The binder covers a patch of helices and loops on its target, a eukaryotic alpha-D-phosphohexomutase C-terminal domain-containing protein. On this surface, leucines and a phenylalanine lie among charged and polar side chains. The binder is a nanobody of 123 residues, with three variable loops, CDR1 to CDR3, on a conserved framework.

Target sequence: MGWSVQKWNELYKDLPSRQVKVEVPDRTAVVTTSEETEALKPLGIQDAISAEIKKYQRGRAFIRPSGTEDVVRVYAEASTQEDADSLGDSVAQLVKSFLGSC

Starting nanobody: QVQLVESGGGLVQAGGSLRLSCAASESLSRIDEMGWFRQAPGPEREFVATINLKSGYTYYRNSVKGRFTISRDNAKNTVYLQMNNMKPEDTAVYYCAADKTDEDDPYDVDIYWGQGTQVTVSS

Backbone model:
Amino acid sequence: MGWSVQKWNELYKDLPSRQVKVEVPDRTAVVTTSEETEALKPLGIQDAISAEIKKYQRGRAFIRPSGTEDVVRVYAEASTQEDADSLGDSVAQLVKSFLGSC
Amino acid sequence: QVQLVESGGGLVQAGGSLRLSCAASESLSRIDEMGWFRQAPGPEREFVATINLKSGYTYYRNSVKGRFTISRDNAKNTVYLQMNNMKPEDTAVYYCAADKTDEDDPYDVDIYWGQGTQVTVSS
């Protein structure tokens, strides 16, 4: 019994994920490492993000400033879509709280 | 190299107040941000409050918002954390932190830490 290429691709898909765009007054207030896996500024935001990540199975989350707009992009993933959505929304709230929102 | 010296920690009863100070070894005008973190037995270090020394913008952890206030005195190169209505869960070692960015490279961020000051809230 063979599986189609499409079916095999579905078996190997990445974890459920969530992307959120957060409008902010000044995106340059966010500075990340060169790998964009950790935020160095604003001071304290990465600790807050890490605390949210730990609430979820296989949770990961990143933030990065847009190159062109006053927007910070949030990426989150977790074991289920529900958890990825919750993590992404929580990190988006952290961004709004640290930087303010428009 | 920025040196940070915390002071003002101690024992306080629940509902009481303390004021922490963090004296920097150089002018606050040469520092981008300063803030307070805390580490209690068991839990990991957590963010408490920050101030952007260029813009004056402040941010607080939700659990301390309305109770704690971060402020600065440029003449003394010092940042303060006024802690009011303190609770047993505020018990921790409090650390001051500061960051500076190289003017020529915004990705070159140095972070400096103080040695910590113990705060204990008794019931």
């Amino acid at each position: 019994m063979g599986w189609s290429v499409q079916k095999w691709n579905e078996l190997y898909k990445d974890l459920p994920s969530r992307q959120v765009k957060v409008e902010v007054p000044d995106r340059t207030a966010v500075v990340t490492t060169s790998e964009e896996t950790e935020a160095l500024k604003p001071l304290g935001i990465q600790d807050a993000i890490s605390a949210e990540i730990k609430k979820y199975q296989r949770g990961r989350a990143f933030i990065r400033p847009s190159g062109t707009e006053d927007v910070v992009r949030v990426y989150a993933e977790a074991s289920t879509q529900e958890d990825a959505d919750s993590l992404g929304d929580s990190v988006a709230q952290l961004v709004k709280s640290f930087l303010g929102s428009c | 190299q920025v040196q940070l010296v915390e002071s003002g920690g101690g024992l306080v009863q629940a509902g009481g107040s303390l004021r922490l100070s963090c004296a920097a070894s150089e002018s606050l005008s040469r520092i981008d941000e300063m803030g307070w973190f805390r580490q209690a037995p068991g839990p990991e270090r957590e963010f408490v409050a920050t101030i952007n020394l260029k813009s004056g913008y402040t941010y607080y952890r939700n659990s301390v918002k309305g109770r704690f206030t971060i402020s600065r005195d440029n003449a003394k190169n010092t940042v303060y954390l006024q802690m009011n209505n303190m609770k047993p869960e505020d018990t921790a070692v409090y650390y001051c932190a500061a960051d500076k960015t190289d003017e020529d490279d915004p990705y070159d961020v140095d972070i400096y830490w103080g040695q910590g000051t113990q705060v204990t809230v008794s019931s």

Every structure and outcome here is computed, and none is measured in a laboratory. Numbering runs sequentially along each chain and follows no antibody scheme.

At the start, CDR1 and CDR3 meet the target loop from Leu40 to Gly44, while CDR2 reaches both that loop and helix residues Ser97 and Phe98. The framework also contributes, through the binder's Phe37, Glu44 and Phe47. All mutations are in the binder, and each mutant is built on, and compared with, the best design so far.

## Mutant 1: positions 32, 34 and 50

Asp32→Trp and Met34→Tyr in CDR1 come with Thr50→Val in CDR2. Asp32 forms a salt bridge with target Lys41, while Thr50 rests against target Leu43 and Met34 only grazes it. Modelled against the target, this mutant shows a loss in affinity. It has no reliable placement, so its contacts are unknown. Losing the charge pair or crowding the loop with two rings could be responsible.

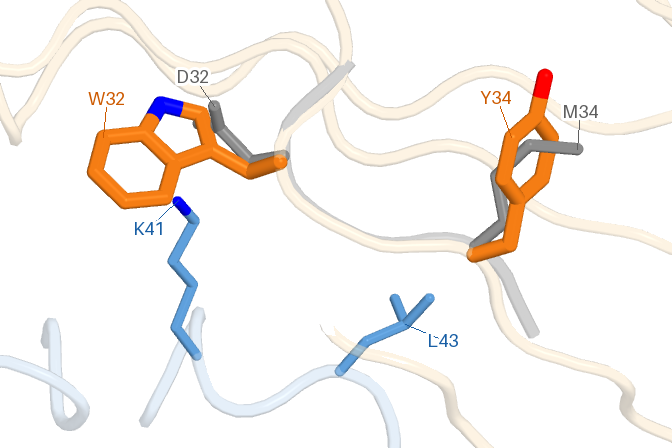
Asp32→Trp and Met34→Tyr, overlaid on the earlier pose near target Lys41 and Leu43, with old side chains gray, new ones orange and target residues blue. Throughout, dashed lines are the polar contacts of just the one model drawn; some don't hold up in repeat predictions, and the text doesn't count them.

## Mutant 2: positions 33, 57 and 99

Glu33→Phe, Tyr57→Arg and Asp99→Leu alter one residue in each CDR. Glu33 lies against target Leu43 and hydrogen-bonds to its backbone. Tyr57 brushes target Phe98, Leu99 and Gly100, and Asp99 brushes target Lys41 and Leu43. Following these mutations, the complex is predicted to be less stable. Its geometry is uncertain. Phenylalanine cannot supply the hydrogen bond of Glu33, which is one plausible cause.

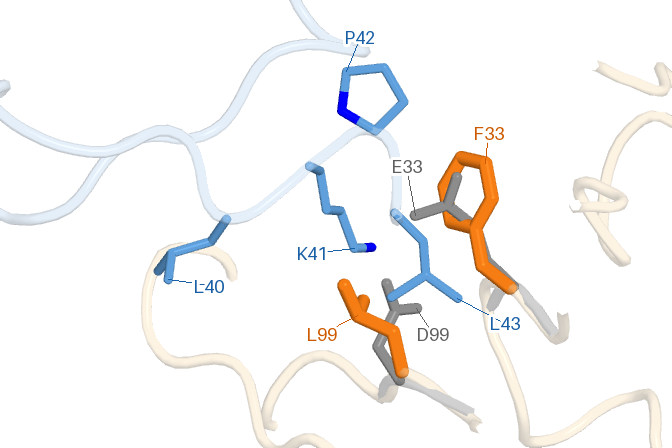
Glu33→Phe and Asp99→Leu, overlaid on the earlier pose beside target Leu40 to Leu43.

## Mutant 3: position 32

Asp32→Leu replaces the salt-bridge partner of target Lys41 with a nonpolar residue of similar size. The predicted affinity trails that of the best design so far. No dependable pose emerges, but a greasy side chain is probably a poor neighbour for the lysine's charged tip.

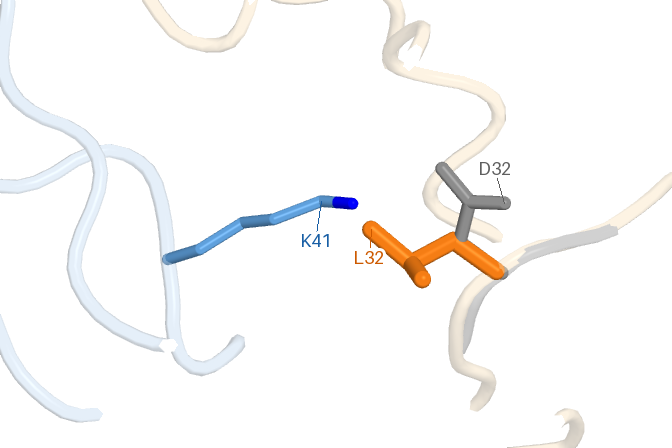
Asp32→Leu, overlaid on the earlier pose beside target Lys41.

## Mutant 4: position 111

Ile111→His changes a CDR3 residue that has no consistent contact with the target. Here, predicted binding gets better. His111 sits against target Leu40 and hydrogen-bonds to its backbone, and the binder's Ala97 gains contact with target Leu43. The likely advantage is that an imidazole ring offers both a packing surface and hydrogen-bonding nitrogens. This mutation is carried forward.

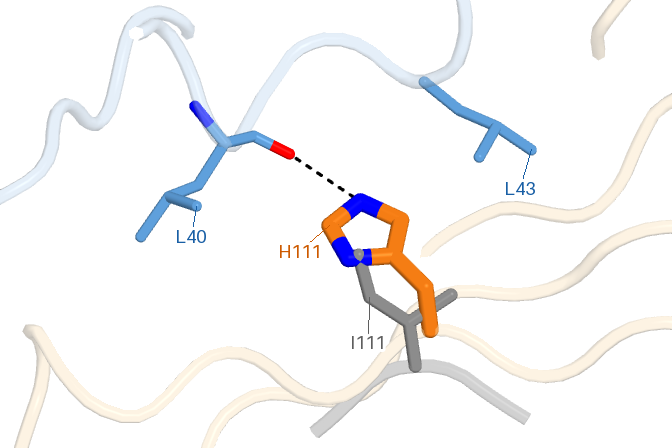
Ile111→His beside target Leu40 and Leu43.

## Mutant 5: positions 99, 106 and 109

Asp99→Leu, Pro106→Val and Val109→Asp all fall in CDR3. Asp99 now contacts target Lys41, Pro106 skims target Val31, and Val109 leans on target Leu40 and Lys41. Think of this set as a large downgrade to predicted binding. The binder cannot be placed with confidence. A charge at the packed position 109 may be costly, as may the loss of proline's rigidity, but these effects cannot be separated.

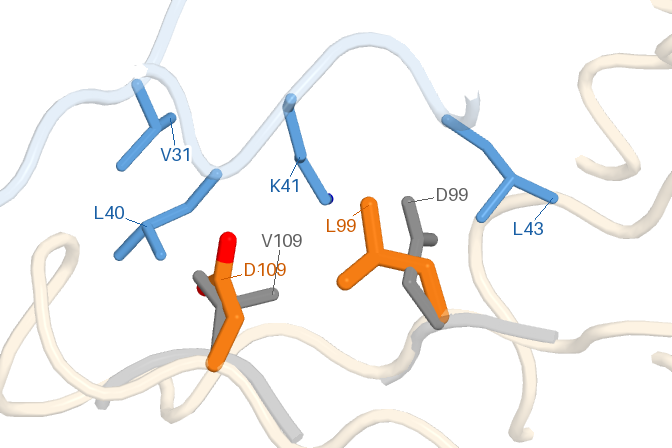
Val109→Asp and Asp99→Leu, overlaid on the earlier pose near target Val31, Leu40, Lys41 and Leu43.

## Mutant 6: positions 59, 97 and 111

Tyr59→Asp in CDR2 joins Ala97→His and His111→Arg in CDR3. The old residues touch target Phe98, Leu43 and Leu40, respectively. Note that this combination is expected to weaken the complex greatly. The new contacts are unresolved. All three mutations put charge or polar bulk against hydrophobic target residues, so any of them could contribute.

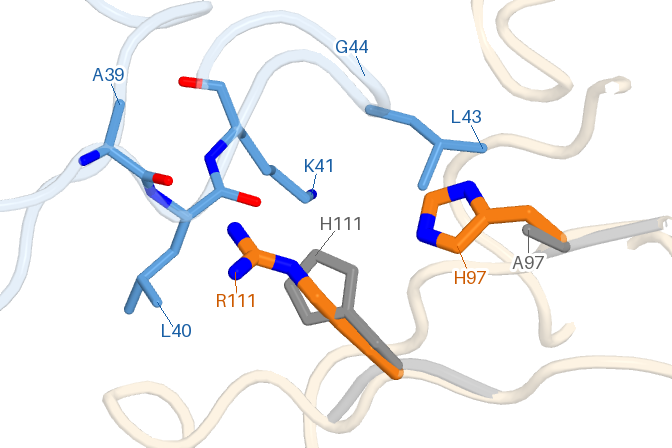
His111→Arg and Ala97→His, overlaid on the earlier pose near target Leu40, Lys41 and Leu43.

## Mutant 7: position 35

Gly35→Thr adds a branched side chain where CDR1 just reaches target Leu43. Assessed against the target, this mutant shows a large loss in computed affinity. No convincing arrangement of the complex is found. Glycine probably leaves room for the target leucine, and threonine would intrude on that space.

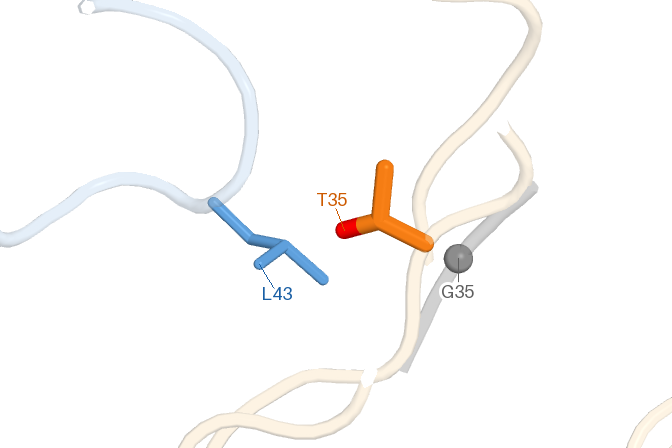
Gly35→Thr, overlaid on the earlier pose beside target Leu43.

## Mutant 8: position 59

Tyr59→Gln removes the CDR2 ring that lies against target Phe98. Following this mutation, the modelled complex is about equally stable. Gln59 contacts target Ser97 and Phe98 and hydrogen-bonds to the serine's backbone, while the binder's Phe47 picks up target Ala48. These gains may offset the lost aromatic surface. Tyr59 stays.

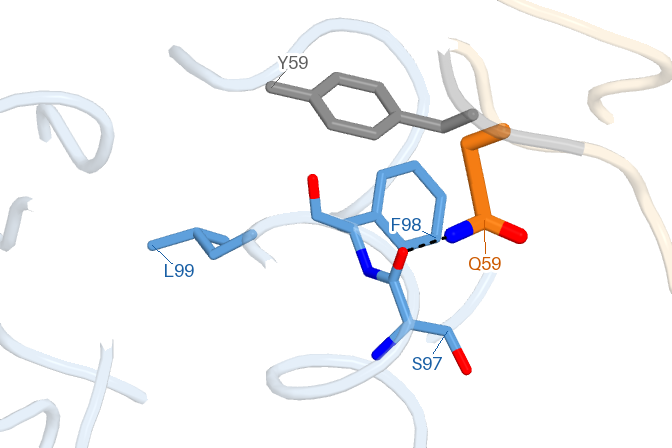
Tyr59→Gln beside target Ser97, Phe98 and Leu99.

## Mutant 9: positions 33, 57 and 99

The mutations are Glu33→Lys, Tyr57→His and Asp99→Glu. Glu33 contacts target Pro42 and Leu43, Tyr57 skims target Phe98 to Gly100, and Asp99 meets target Lys41. The predicted affinity falls far behind that of the best design so far. There is no trustworthy pose to inspect. Charge reversal at position 33 is a reasonable suspect, although this mutant does not isolate it.

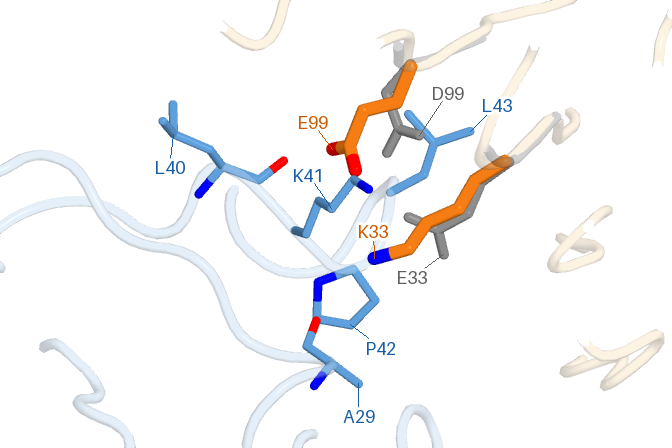
Glu33→Lys and Asp99→Glu, overlaid on the earlier pose near target Ala29 and Leu40 to Leu43.

## Mutant 10: position 33

Glu33→Arg changes only the residue that hydrogen-bonds to the backbone of target Leu43. With this mutation, predicted binding gets much worse, and the binder's placement becomes unreliable. Glutamate can accept a hydrogen bond from a backbone NH, whereas the side chains of arginine, lysine and phenylalanine cannot. A need for an acceptor would therefore fit all three replacements.

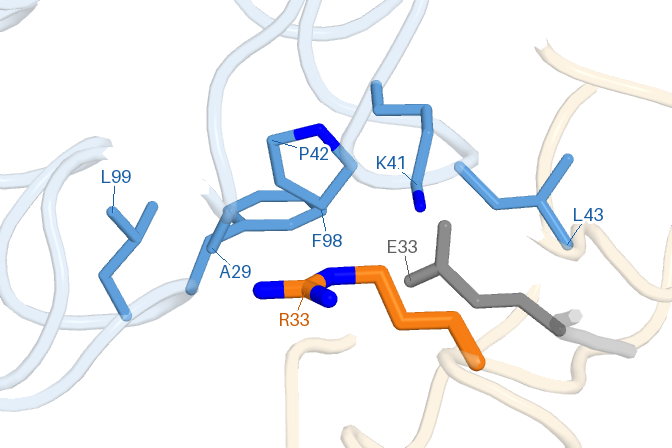
Glu33→Arg with target Lys41, Pro42, Leu43 and Phe98.

## Mutant 11: positions 57, 99 and 107

Tyr57→His in CDR2 comes with Asp99→Leu and Tyr107→Phe in CDR3. Tyr57 lightly touches target Phe98 to Gly100, Asp99 rests on target Lys41, and Tyr107 grazes target Thr32 and Leu40. Think of this trio as a large upgrade to predicted binding.

His57 hydrogen-bonds to the backbone of target Ser97 and lies against target Gly100. The binder's Leu99 contacts target Lys41 and Leu43, while Phe107 only brushes target Val31. The salt bridge from Asp32 to target Lys41 disappears. Histidine plausibly suits the exposed backbone at the helix end, and leucine the hydrocarbon parts of the target loop, though no single mutation can take the credit. Both appeared in earlier losing combinations, so a poor mutant does not condemn each of its parts. All three mutations are carried forward.

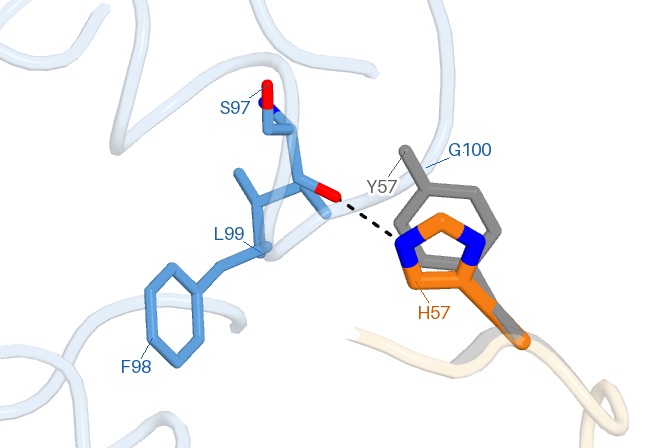
Tyr57→His beside target Ser97 to Gly100, with the old binder overlaid on the new pose.

## Mutant 12: positions 52, 57 and 107

Asn52→Phe and His57→Asn in CDR2 accompany Phe107→Asn. Asn52 has no regular partner, His57 engages target Ser97 and Gly100, and Phe107 skims target Val31. Note that these mutations are expected to weaken the complex considerably. Phe52 reaches target Pro42 and Asn107 still skims Val31, but Asn57 makes no lasting contact and Val109 loses target Lys41. Losing the histidine's backbone bond may outweigh the added packing.

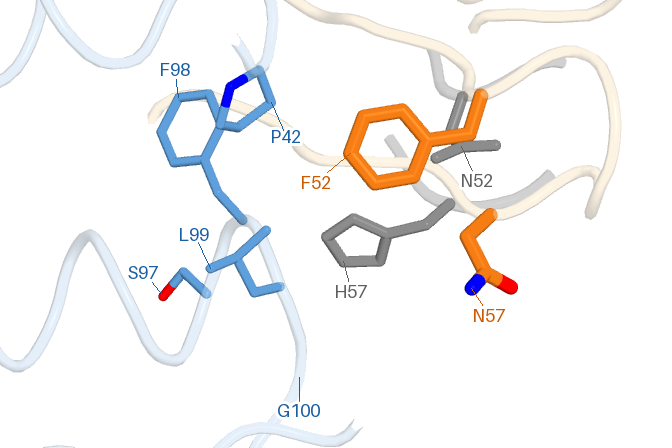
His57→Asn and Asn52→Phe with target Pro42 and Ser97 to Gly100.

## Mutant 13: position 32

Asp32→Asn neutralizes a residue that by now only grazes target Lys41. The predicted affinity exceeds that of the best design so far. Asn32 itself has no persistent target contact. Elsewhere, His57 gains a hydrogen bond to the backbone of target Gly100, and the binder's Thr101 trades its hydrogen bond with target Lys41 for packing. With the salt bridge already gone, the charge may be dispensable, but local contacts do not explain the gain. Asn32 is carried forward.

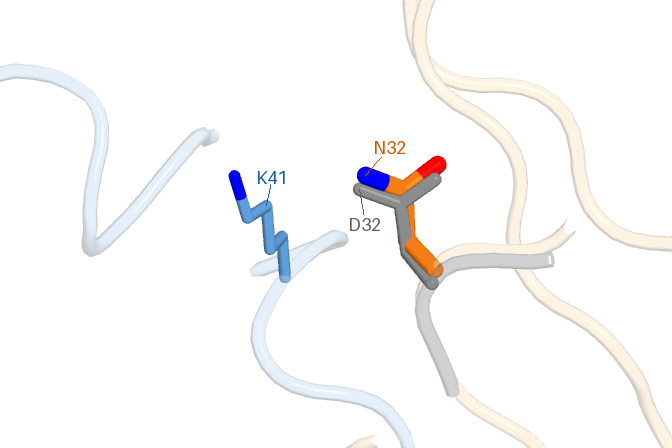
Asp32→Asn beside target Lys41.

## Mutant 14: position 99

Leu99→Ile moves the branch point of a side chain lying against target Lys41 and Leu43. Following this mutation, the complex is predicted to be less stable. Ile99 keeps both partners, but His57 loses its bond to target Gly100, and Pro106 loses contact with target Thr28. Branching nearer the backbone may shift the binder enough to disturb these other sites.

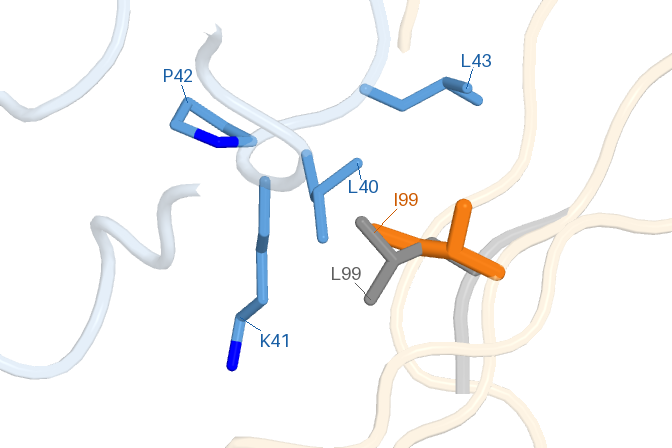
Leu99→Ile beside target Leu40 to Leu43.

## Mutant 15: position 107

Phe107→Trp enlarges a CDR3 ring that now rests on target Thr28. The computed affinity roughly equals that of the best design so far. Trp107 covers target Thr28 and Val31, while Thr101 loses target Lys41. The gain and the loss may cancel, and Phe107 stays.

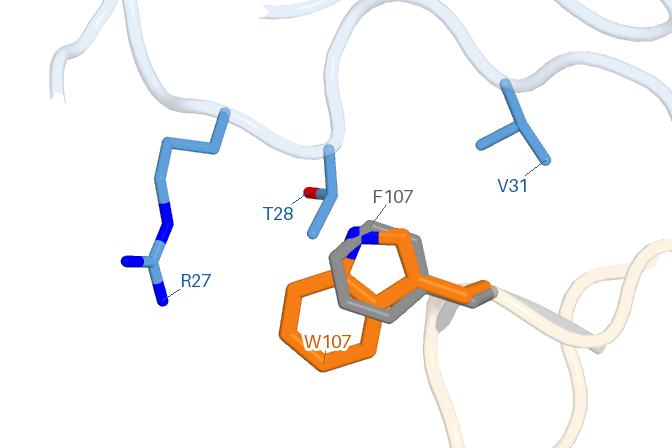
Phe107→Trp with target Arg27, Thr28 and Val31.

## Mutant 16: position 111

His111→Gly removes the side chain that bonds to the backbone of target Leu40 and touches both that residue and Leu43. Now predicted binding gets much worse, and no clear pose remains. The ring's hydrogen bond and packing probably anchor CDR3, which would also explain its advantage over isoleucine. Glycine may loosen the loop as well.

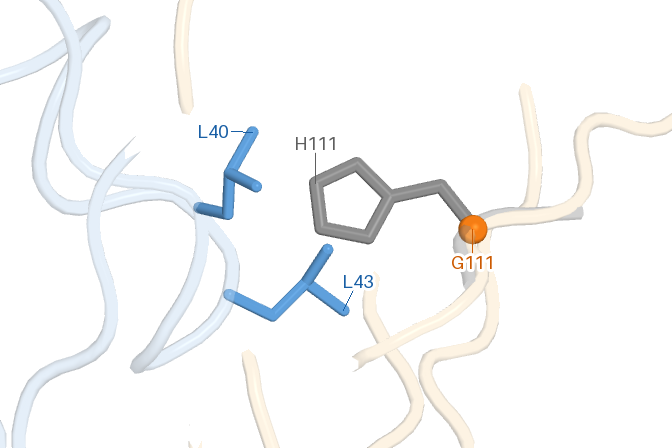
His111→Gly, overlaid on the earlier pose beside target Leu40 and Leu43.

## Mutant 17: positions 35, 99 and 106

Gly35→Ile comes with Leu99→Val and Pro106→Arg. Gly35 just reaches target Leu43, the binder's Leu99 contacts target Lys41 and Leu43, and Pro106 meets target Thr28. Think of this set as a severe downgrade to modelled binding. Its contacts cannot be assigned. Bulk at position 35 and branching near the backbone at 99 were each unfavorable alone, so both may contribute here.

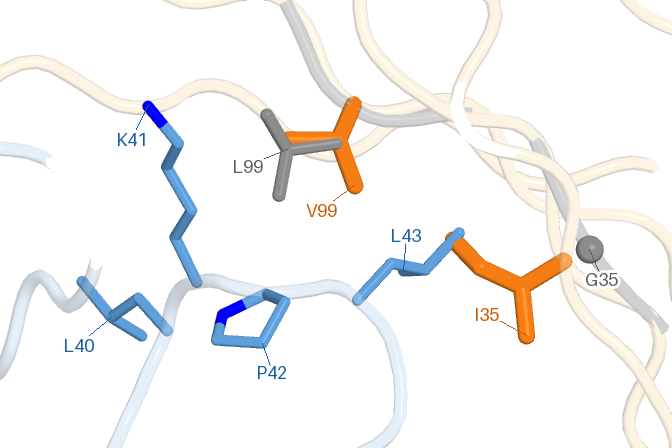
Leu99→Val and Gly35→Ile, overlaid on the earlier pose beside target Leu40 to Leu43.

## Mutant 18: position 35

Gly35→Pro puts a ring in place of the glycine bordering target Leu43. Note that this mutation is expected to weaken the complex sharply. The binder again lacks a reliable placement. Like threonine and isoleucine, proline probably takes up needed space, and it may also distort the binder's backbone.

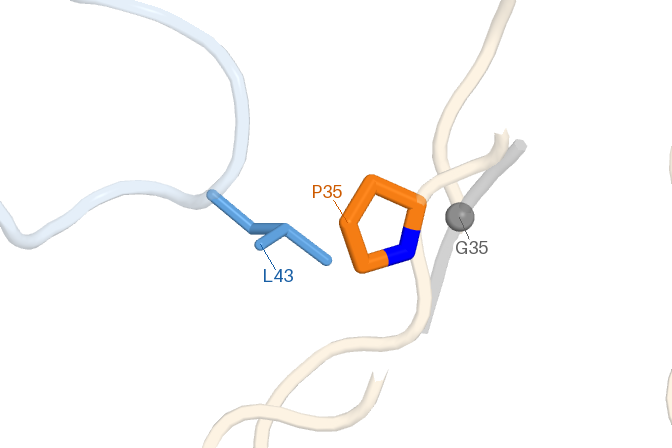
Gly35→Pro, overlaid on the earlier pose beside target Leu43.

## Mutant 19: position 59

Tyr59→Trp widens the ring lying over target Ser97 and Phe98. Modelled against the target, this mutant shows essentially no change in affinity. Trp59 keeps both partners, reaches target Ala48 and hydrogen-bonds to target Ser97, while Phe47 gains target Leu43. The contacts do not explain why these additions bring no benefit. Tyr59 stays.

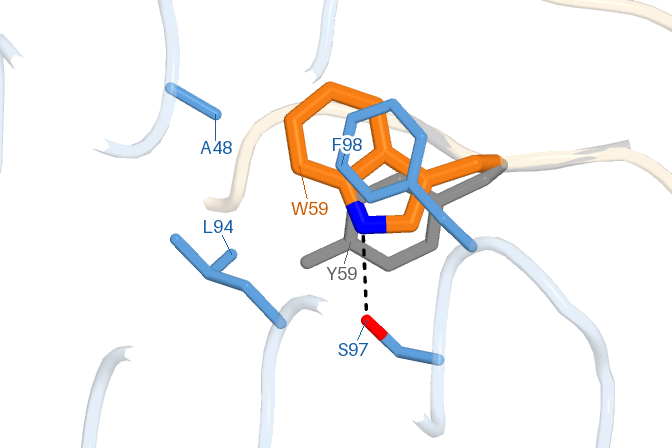
Tyr59→Trp with target Ala48, Leu94, Ser97 and Phe98.

## What this target wants from a binder

The best design overall is mutant 13, which carries Asp32→Asn, Tyr57→His, Asp99→Leu, Tyr107→Phe and Ile111→His. It is predicted to bind far better than the start, and its interface is modelled with confidence.

Final nanobody: QVQLVESGGGLVQAGGSLRLSCAASESLSRINEMGWFRQAPGPEREFVATINLKSGHTYYRNSVKGRFTISRDNAKNTVYLQMNNMKPEDTAVYYCAALKTDEDDPFDVDHYWGQGTQVTVSS

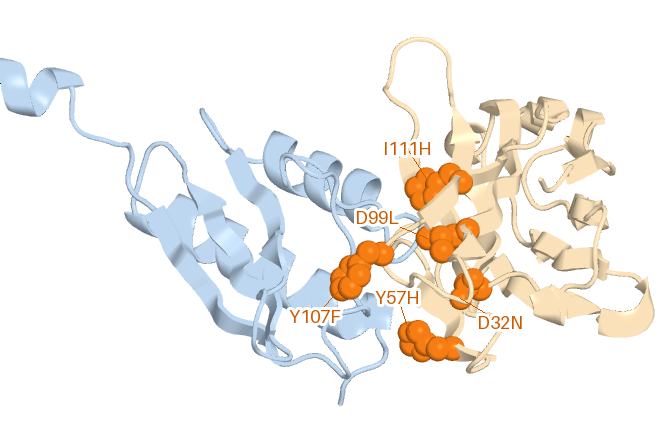
The whole final complex, with the target pale blue, the binder pale orange and the side chains that differ from the start as orange spheres.

The predictions favor a snug enclosure for target Leu43, formed by the binder's Glu33, Phe37, Thr50, Ala97, Leu99 and His111. Leucine is preferred to isoleucine at position 99, and glycine to every replacement tried at 35.

They also favor polar side chains that reach the target's backbone: Glu33 to Leu43, His111 to Leu40, and His57 to Ser97 and Gly100. Around these, the binder's Phe47 and Tyr59 cover target Phe98, Pro106 and Phe107 meet target Thr28, and Val109 meets target Val31 and Lys41. Framework residues Glu44 and Arg45 form salt bridges with target Lys54 and Asp47, although no mutant tests their worth.

There is some latitude: position 59 accepts tyrosine, glutamine or tryptophan, and 107 accepts phenylalanine or tryptophan. At position 32, neutral asparagine is favored once the salt bridge is gone. The predictions argue against leucine at 32 while that bridge exists, a positive charge at 33, added bulk at 35, and removal of the histidine at 111. Extra contacts alone do not guarantee better predicted binding.